# Side-chain changes in a minibinder for phosphocarrier protein HPr

A binder that lies against the strands and loops of the phosphocarrier protein HPr from Rossellomorea meets charged, polar and nonpolar groups at close quarters. The chemical problem is to cover the nonpolar surface while leaving each polar group either a partner or access to water. The designs compared here are variants of a 91-residue minibinder. All structures and binding effects described are predictions, and none comes from measurement.

Target sequence: MRVQKVNICLIRGLSATNTSYFVQRARSFSSHVTLYKEGCCANGKDLMEVLDLDVRFGNHVTVMTEGEDESHAIVALVALLSGS

Starting binder sequence: SREHRRLLELMKRSKLSDDDLEVVIEVLIQFIAYNDDIPLRDKEAFFRFIYKHARKSPRIARHLEEVLRKYPRVKREYEAARRGVVLLNNQ

The two are predicted to dock like this:
Amino acid sequence: MRVQKVNICLIRGLSATNTSYFVQRARSFSSHVTLYKEGCCANGKDLMEVLDLDVRFGNHVTVMTEGEDESHAIVALVALLSGS
Amino acid sequence: SREHRRLLELMKRSKLSDDDLEVVIEVLIQFIAYNDDIPLRDKEAFFRFIYKHARKSPRIARHLEEVLRKYPRVKREYEAARRGVVLLNNQ
């Protein structure tokens, strides 16, 4: 398992477009992907669950990955959330 | 979503460094703090995981104390679980 806390530097947070890109990228990995924000968890491969997190600029989000490619998954997904 | 049981499963099966444990423990405590509908059995399992690692590592114990200070209800529940039922029934 890999886990990393991320400060969201996206000015619009996870908008519908940014969420779509995140979910598509997460689905490219075989690992399980979980997002955590303020007591809520979301399946990172589920568009509606990630939208329901309501991730905004300045929020802290923890990314969790578990599986064969977990190390590649966490690097890529943290980069997206950090605005890279 | 009912992701809290999947979170528990991941935590039990994973090998975690002390750096990872600090992040995970904070996530678990926040999850308990923001959710008042967690089944008692699941909450006890979260506290058992937290206690198990805190007793093994002074670093984790100090981090746990810092996080619990932010969440007084969870601190009270954790301390009650430590003294009594949850930790004694860890089998």
């Amino acid at each position: 398992m890999r886990v990393q806390k991320v400060n969201i530097c996206l000015i619009r947070g996870l908008s519908a477009t940014n969420t779509s890109y995140f979910v598509q990228r997460a689905r490219s990995f075989s690992s399980h992907v979980t997002l955590y924000k303020e007591g809520c968890c979301a399946n990172g491969k589920d568009l509606m669950e990630v939208l329901d997190l309501d991730v905004r600029f300045g929020n802290h989000v923890t990314v969790m990955t578990e599986g064969e490619d977990e190390s590649h998954a966490i690097v890529a997904l943290v980069a997206l959330l950090s605005g890279s | 979503s009912r992701e809290h049981r999947r979170l528990l499963e991941l935590m039990k099966r994973s090998k975690l460094s002390d750096d990872d444990l600090e992040v995970v423990i904070e996530v678990l405590i926040q999850f308990i703090a923001y959710n008042d509908d967690i089944p008692l059995r699941d909450k006890e399992a979260f506290f058992r995981f937290i206690y198990k690692h805190a007793r093994k590592s002074p670093r984790i114990a100090r981090h746990l104390e810092e996080v619990l200070r932010k969440y007084p209800r969870v601190k009270r529940e954790y301390e009650a679980a430590r003294r009594g039922v949850v930790l004694l029934n860890n089998q």

Each round makes one mutation in the running best, which is initially the starting design, and compares the variant with it.

## Helix 2 of the binder

Round 1 puts threonine in place of Tyr34, in binder helix 2. The variant is predicted to bind less strongly. Neither it nor the starting design can be placed reliably on the target, so contacts cannot explain the difference. Threonine branches at its β-carbon and tends to suit helices poorly, which may contribute. The starting design remains the running best.

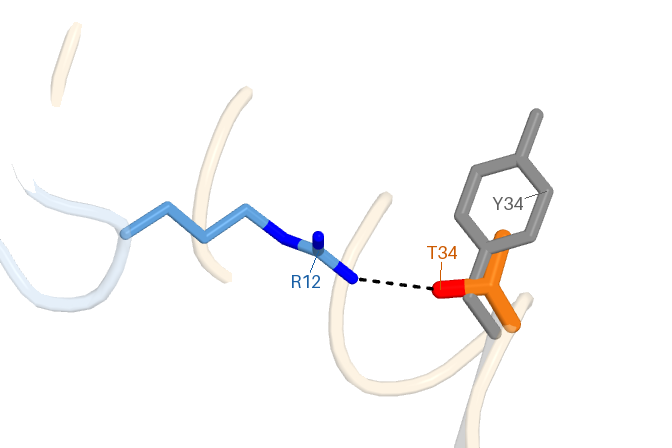
Threonine (orange) in place of binder Tyr34 (gray), with target Arg12 in blue and the old binder laid onto the new pose. Only one of the repeated predictions is pictured each time, with dashes for its possible hydrogen bonds; only those that persist from model to model count as bonds in the text.

Round 2 puts proline in place of Val24, in the same helix. With this mutation, the binder is modelled to hold the target more loosely. Its position on the target is again uncertain. Proline lacks the amide hydrogen needed for helical hydrogen bonding, so a disturbed helix 2 is a plausible cause. Val24 stays.

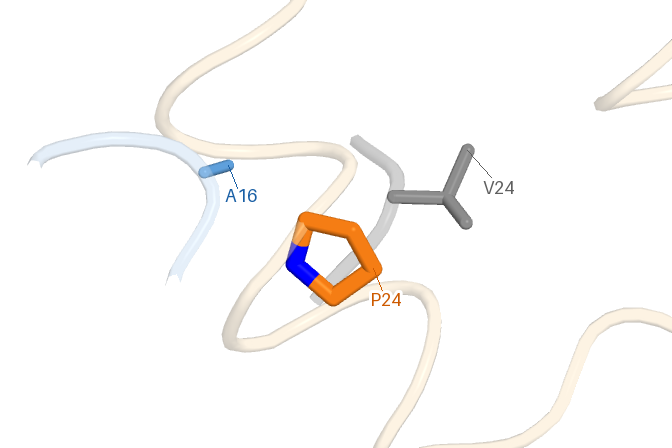
Proline in place of binder Val24, with target Ala16 drawn and the old binder laid onto the new pose.

Round 3 puts glutamate in place of Asp20, also in helix 2. Under this mutation, the computed affinity moves upward. Whereas the aspartate design has no well-defined placement, Glu20 rests against target Arg2 and Val3 and forms a hydrogen bond to the backbone of Val3.

Both side chains carry a negative charge, but glutamate is longer by one methylene group. That reach probably lets the carboxylate meet the target's strand while the carbon chain lies along it. Glutamate's greater preference for helices may also help. The Glu20 variant becomes the running best.

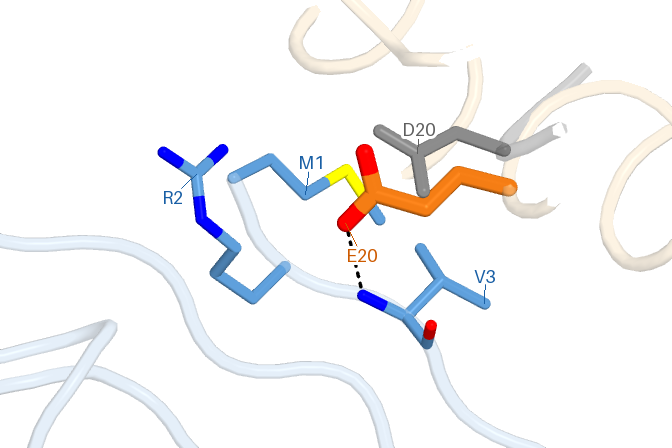
Glutamate in place of binder Asp20, with target Met1, Arg2 and Val3.

## The binder's C-terminal loop and helix 1

Round 4 puts glycine in place of Val85, in a loop near the binder's C-terminus. Predicted affinity goes up by a large margin. Neither residue makes lasting contact with the target, and the interface changes lie elsewhere. Binder Ser14 gains a hydrogen bond to the backbone of target Met1, and binder Gln30 and Phe31 settle against target Tyr36, while binder Met11 loses its packing against target Met1.

The effect therefore appears indirect. Glycine allows backbone conformations that valine does not, and may let the binder seat differently, although the contacts do not reveal how. Gly85 is carried forward with Glu20.

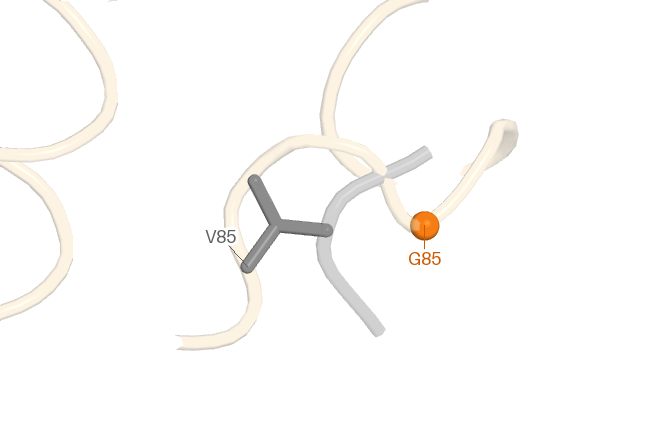
Glycine in place of binder Val85, with no target residue near enough to be drawn.

Round 5 puts alanine in place of Met11, in binder helix 1. The variant is expected to bind far more strongly. The methionine only grazes target Met1 and Met64, and the alanine only grazes Met1. Earlier in the helix, binder Glu3 gains packing against target Thr34 and a hydrogen bond from its own backbone to target Tyr36, and binder His4 comes to lie against Tyr36. In exchange, binder Leu7 gives up its packing with target Met64, as do binder Val23 and Val24 with target Val3.

One reading is that the long methionine occupies space without contributing much, and that a small, helix-favoring alanine lets the start of helix 1 approach the target's strands. Ala11 joins Glu20 and Gly85 in the running best.

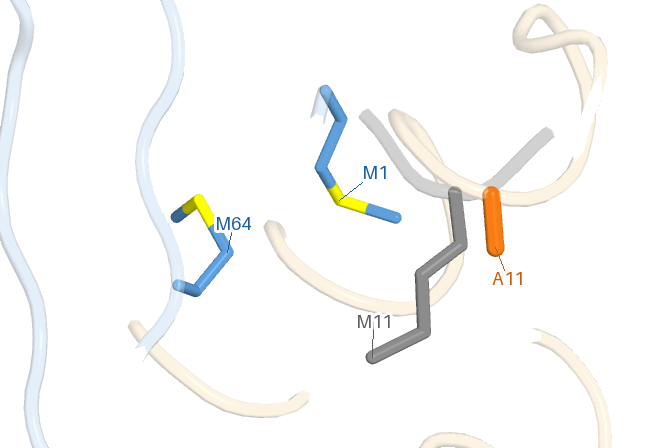
Alanine in place of binder Met11, with target Met1 and Met64.

Round 6 puts proline in place of Glu3, near the start of helix 1. This binder is predicted to hold the target about as tightly as the running best. Glu3 lies against target Thr34 and Cys41 and bonds through its backbone to Tyr36, whereas proline keeps only the Cys41 contact.

Binder His4 and Arg6 also lose packing, and binder Lys70 comes near the like charge of target Lys5, but binder Phe31 gains contact with target Tyr36 and Gly39. These changes may offset one another, and a helix generally tolerates proline best in its first turn. Glu3 is retained.

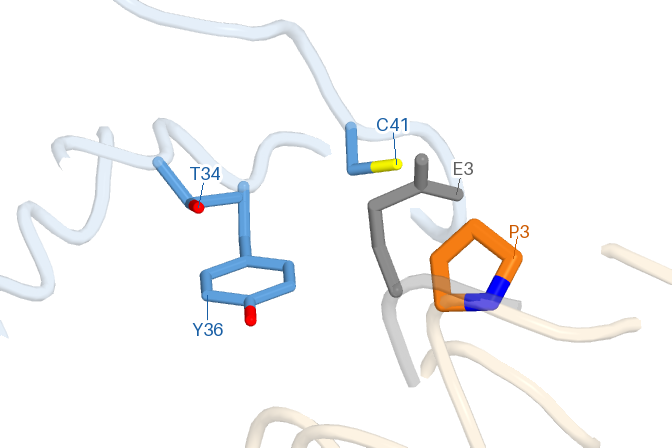
Proline in place of binder Glu3, with target Thr34, Tyr36 and Cys41.

## The two helices opposite the target's strands

Round 7 puts serine in place of Val27, in binder helix 2. The modelled affinity moves downward under this mutation. Valine sits against target Tyr36 and Thr62, while serine scarcely reaches either. Binder Asn35 also loses its hydrogen bond to the backbone of target Gly39, although binder Glu3 and His4 gain packing with target Tyr36 and Gly39, respectively.

The tyrosine ring and the threonine methyl group offer nonpolar surface that suits valine. A smaller, polar serine probably leaves that surface poorly covered. Val27 stays.

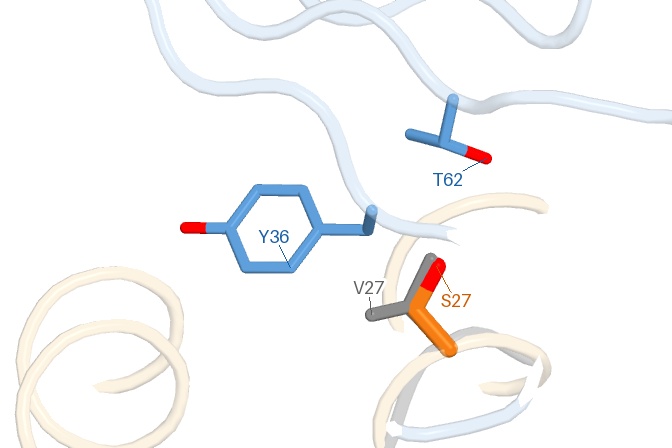
Serine in place of binder Val27, with target Tyr36 and Thr62.

Round 8 puts proline in place of the binder's Arg2, at the start of helix 1. Predicted affinity stays about the same. Neither side chain engages the target in a sustained way, and a proline this early in the helix probably costs little backbone hydrogen bonding. The mutation is not carried forward.

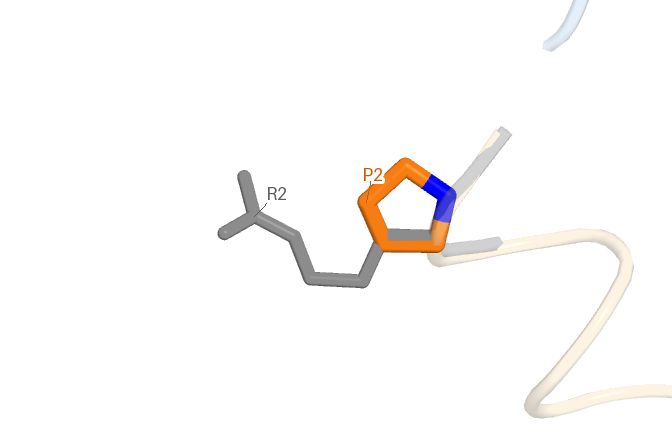
Proline in place of binder Arg2, with no target residue close enough to show.

Round 9 puts arginine in place of Glu26, in binder helix 2. The variant is expected to bind less strongly. Glu26 forms a salt bridge with target Lys5. Arginine lies against the lysine too, but brings a positive charge next to another positive charge. With no other contact changes evident, the exchange of attraction for repulsion is the likely cause. Glu26 is kept.

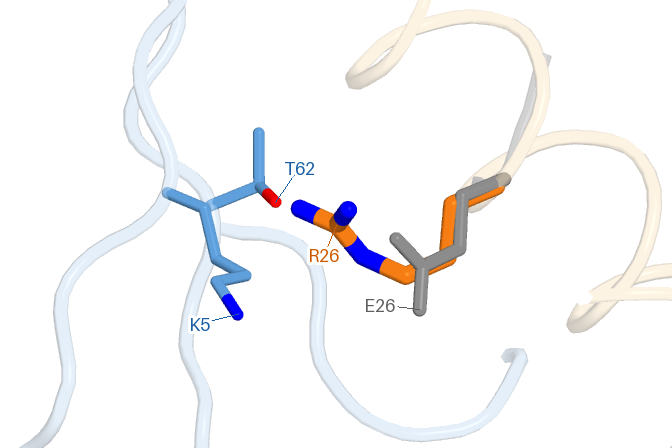
Arginine in place of binder Glu26, with target Lys5 and Thr62.

Round 10 puts lysine in place of Tyr34, at the end of binder helix 2. With lysine here, computed binding is about as tight as that of the running best. Tyrosine covers the target loop residues Glu38 and Gly39, whereas lysine lies over Gly39 and Cys40. Binder Gln30 picks up contact with target Glu38, and binder Asn35 loses its hydrogen bond to Gly39. The long carbon chain of lysine may stand in for some of the ring's packing. Tyr34 remains.

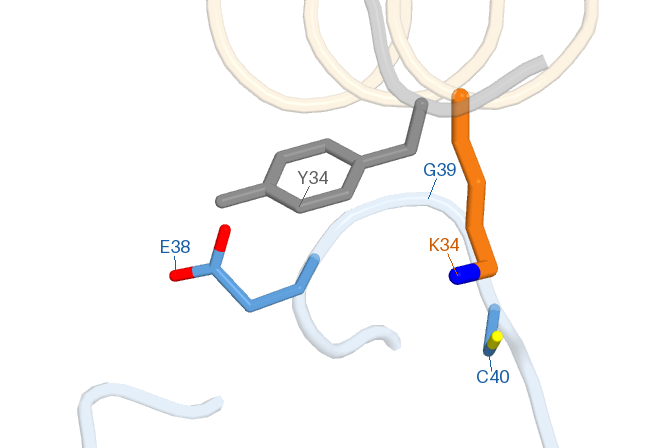
Lysine in place of binder Tyr34, with target Glu38, Gly39 and Cys40.

Round 11 puts histidine in place of Arg6, in binder helix 1. Under this mutation, the predicted affinity hardly moves. Arginine rests on target His32 and forms a salt bridge with target Glu66, while the shorter histidine holds no persistent contact. Binder Glu3 and His4 lose contacts with target Thr34 or Tyr36, binder Phe31 gains packing with target Tyr36 and Gly39, and binder Lys70 approaches target Lys5.

The salt bridge may be worth little once the cost of shedding water is paid, or the Phe31 packing may compensate for its loss. The running best keeps Arg6.

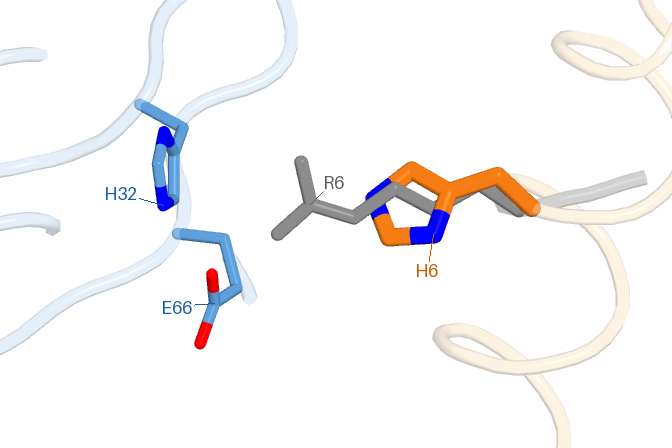
Histidine in place of binder Arg6, with target His32 and Glu66.

Round 12 puts lysine in place of His4, also in helix 1. Predicted affinity for this variant is essentially unchanged. Histidine lies against target Tyr36 and Cys41, whereas lysine only brushes Gly39 and Cys41. Binder Glu3 and Arg6 lose contacts as well, while binder Phe31 gains them with target Tyr36, Gly39 and Cys41. As in rounds 6 and 11, the start of helix 1 and Phe31 seem to offer alternative ways to cover the same patch. His4 stays.

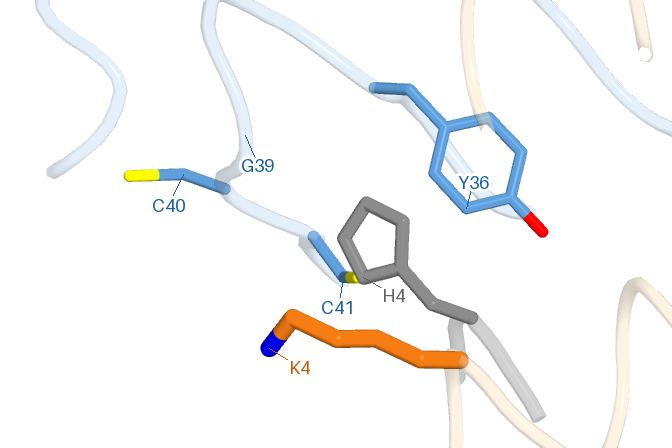
Lysine in place of binder His4, with target Tyr36, Gly39, Cys40 and Cys41.

## The binder's loops and the ends of helix 2

Round 13 puts phenylalanine in place of Asn89, in the binder's C-terminal loop. The variant is predicted to bind about as strongly as the running best. Neither residue stays in touch with the target, so the added ring apparently has no target surface to bury. The mutation is not kept.

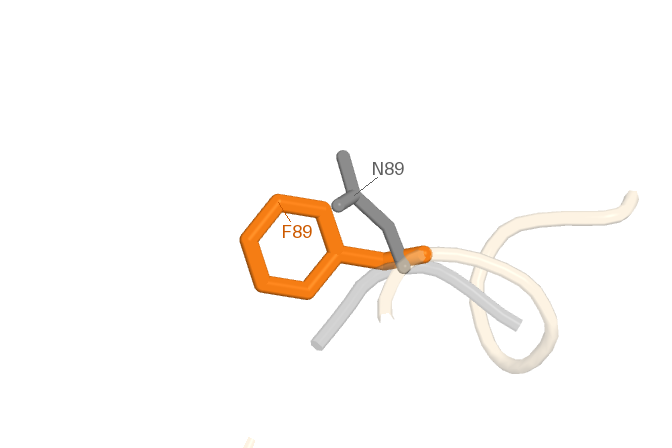
Phenylalanine in place of binder Asn89, with no target residue within drawing range.

Round 14 puts glutamine in place of Asn35, in the loop after binder helix 2. The modelled hold on the target is much like that of the running best. Both amides form a hydrogen bond to the backbone of target Gly39, which suggests that the loop accommodates either length. Contacts around target Tyr36 are reshuffled: binder Glu3 trades its backbone hydrogen bond for a side-chain bond and packing, Phe31 moves in, and His4 loses its packing. Asn35 is retained.

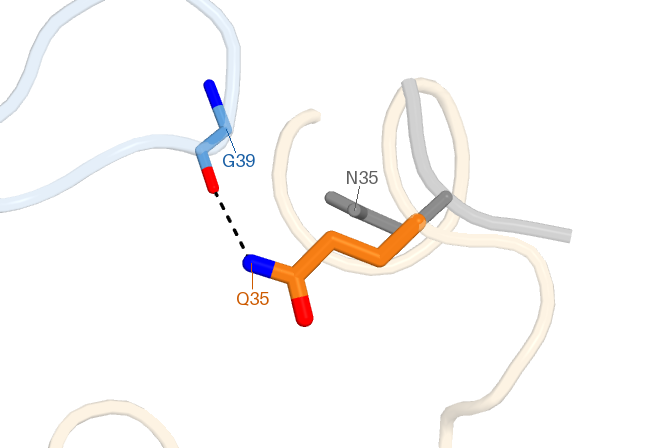
Glutamine in place of binder Asn35, with target Gly39.

Round 15 puts methionine in place of Ser1, at the binder's N-terminus. The computed affinity does not move appreciably. Serine makes only glancing contact with target Cys41, and methionine finds no stable partner, perhaps because the chain end is mobile. Binder Glu3, His4 and Phe31 rearrange around target Tyr36 much as in round 14. Ser1 stays.

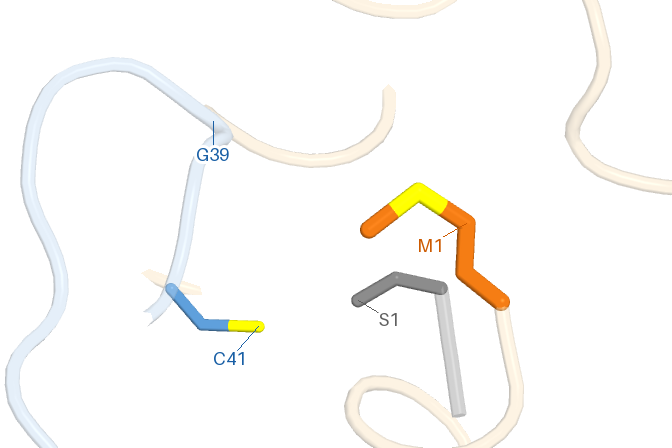
Methionine in place of binder Ser1, with target Gly39 and Cys41.

Round 16 puts phenylalanine in place of Tyr34, in binder helix 2. Predicted affinity stays about the same. Both rings lie against target Glu38 and Gly39, and no other contact changes appear. Because the residues differ only by a hydroxyl group, that group seems to add little here. The running best keeps Tyr34.

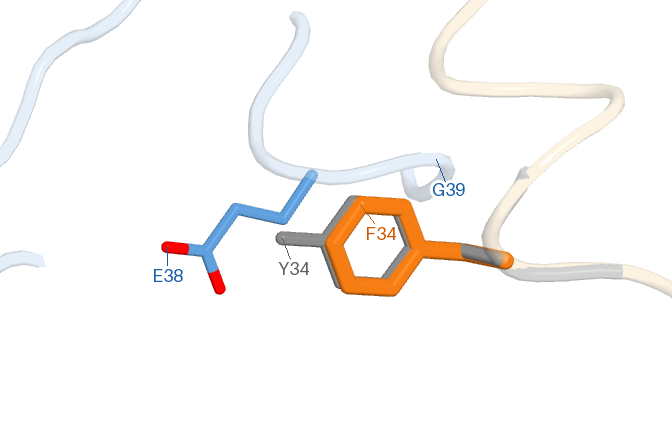
Phenylalanine in place of binder Tyr34, with target Glu38 and Gly39.

Round 17 puts proline in place of Glu20, early in binder helix 2. The variant is predicted to bind far less strongly. Glu20 lies against target Val3 and forms a hydrogen bond to its backbone, whereas the proline variant can no longer be positioned with confidence. Proline's side chain cannot make that bond, and its ring may also distort the helix. Together with the aspartate comparison in round 3, this suggests that the position needs a hydrogen-bonding group with sufficient reach. Glu20 stays.

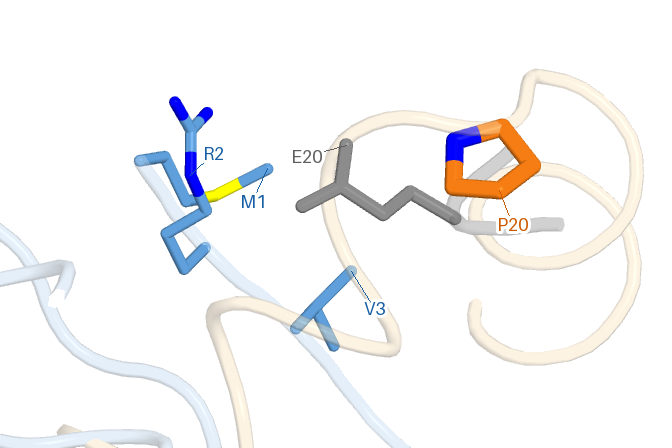
Proline in place of binder Glu20, with target Met1, Arg2 and Val3 drawn and the variant laid onto the earlier design's pose.

## The interface as a whole

The overall best is the design from round 5, with alanine in place of Met11, glutamate in place of Asp20 and glycine in place of Val85. It is predicted to bind far more strongly than the starting design, and its interface is modelled with confidence.

Final binder sequence: SREHRRLLELAKRSKLSDDELEVVIEVLIQFIAYNDDIPLRDKEAFFRFIYKHARKSPRIARHLEEVLRKYPRVKREYEAARRGGVLLNNQ

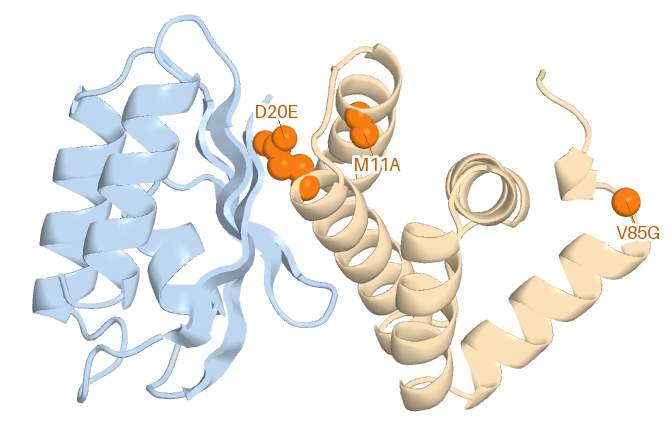
The whole final complex, with the target in pale blue, the binder in pale orange and the side chains that differ from the start as orange spheres.

The predictions favor a binder whose helix 2 meets the target's strands with three kinds of chemistry. Glutamate at position 20 reaches the backbone of target Val3, a negative charge at 26 pairs with target Lys5, and a nonpolar side chain such as valine at 27 covers target Tyr36 and Thr62. They also favor a small alanine at binder position 11 and glycine at 85, both apparently for indirect reasons. Binder Leu7, Leu10 and Leu16 gather around target Met1, and binder Val23 rests against target Lys5 and Thr62, but no round tests their contributions.

The remaining contacts appear more permissive. Binder positions 3, 4, 6 and 35 each accept the single substitution tried, and position 34 accepts phenylalanine or lysine. The mutations at positions 1, 2 and 89, which have little or no contact with the target, bring no predicted gain.

The predictions disfavor aspartate or proline at binder position 20, a positive charge at 26 and a small polar residue at 27. They also disfavor proline at 24 and threonine at 34, although both are tested only in the starting design, whose placement on the target is uncertain.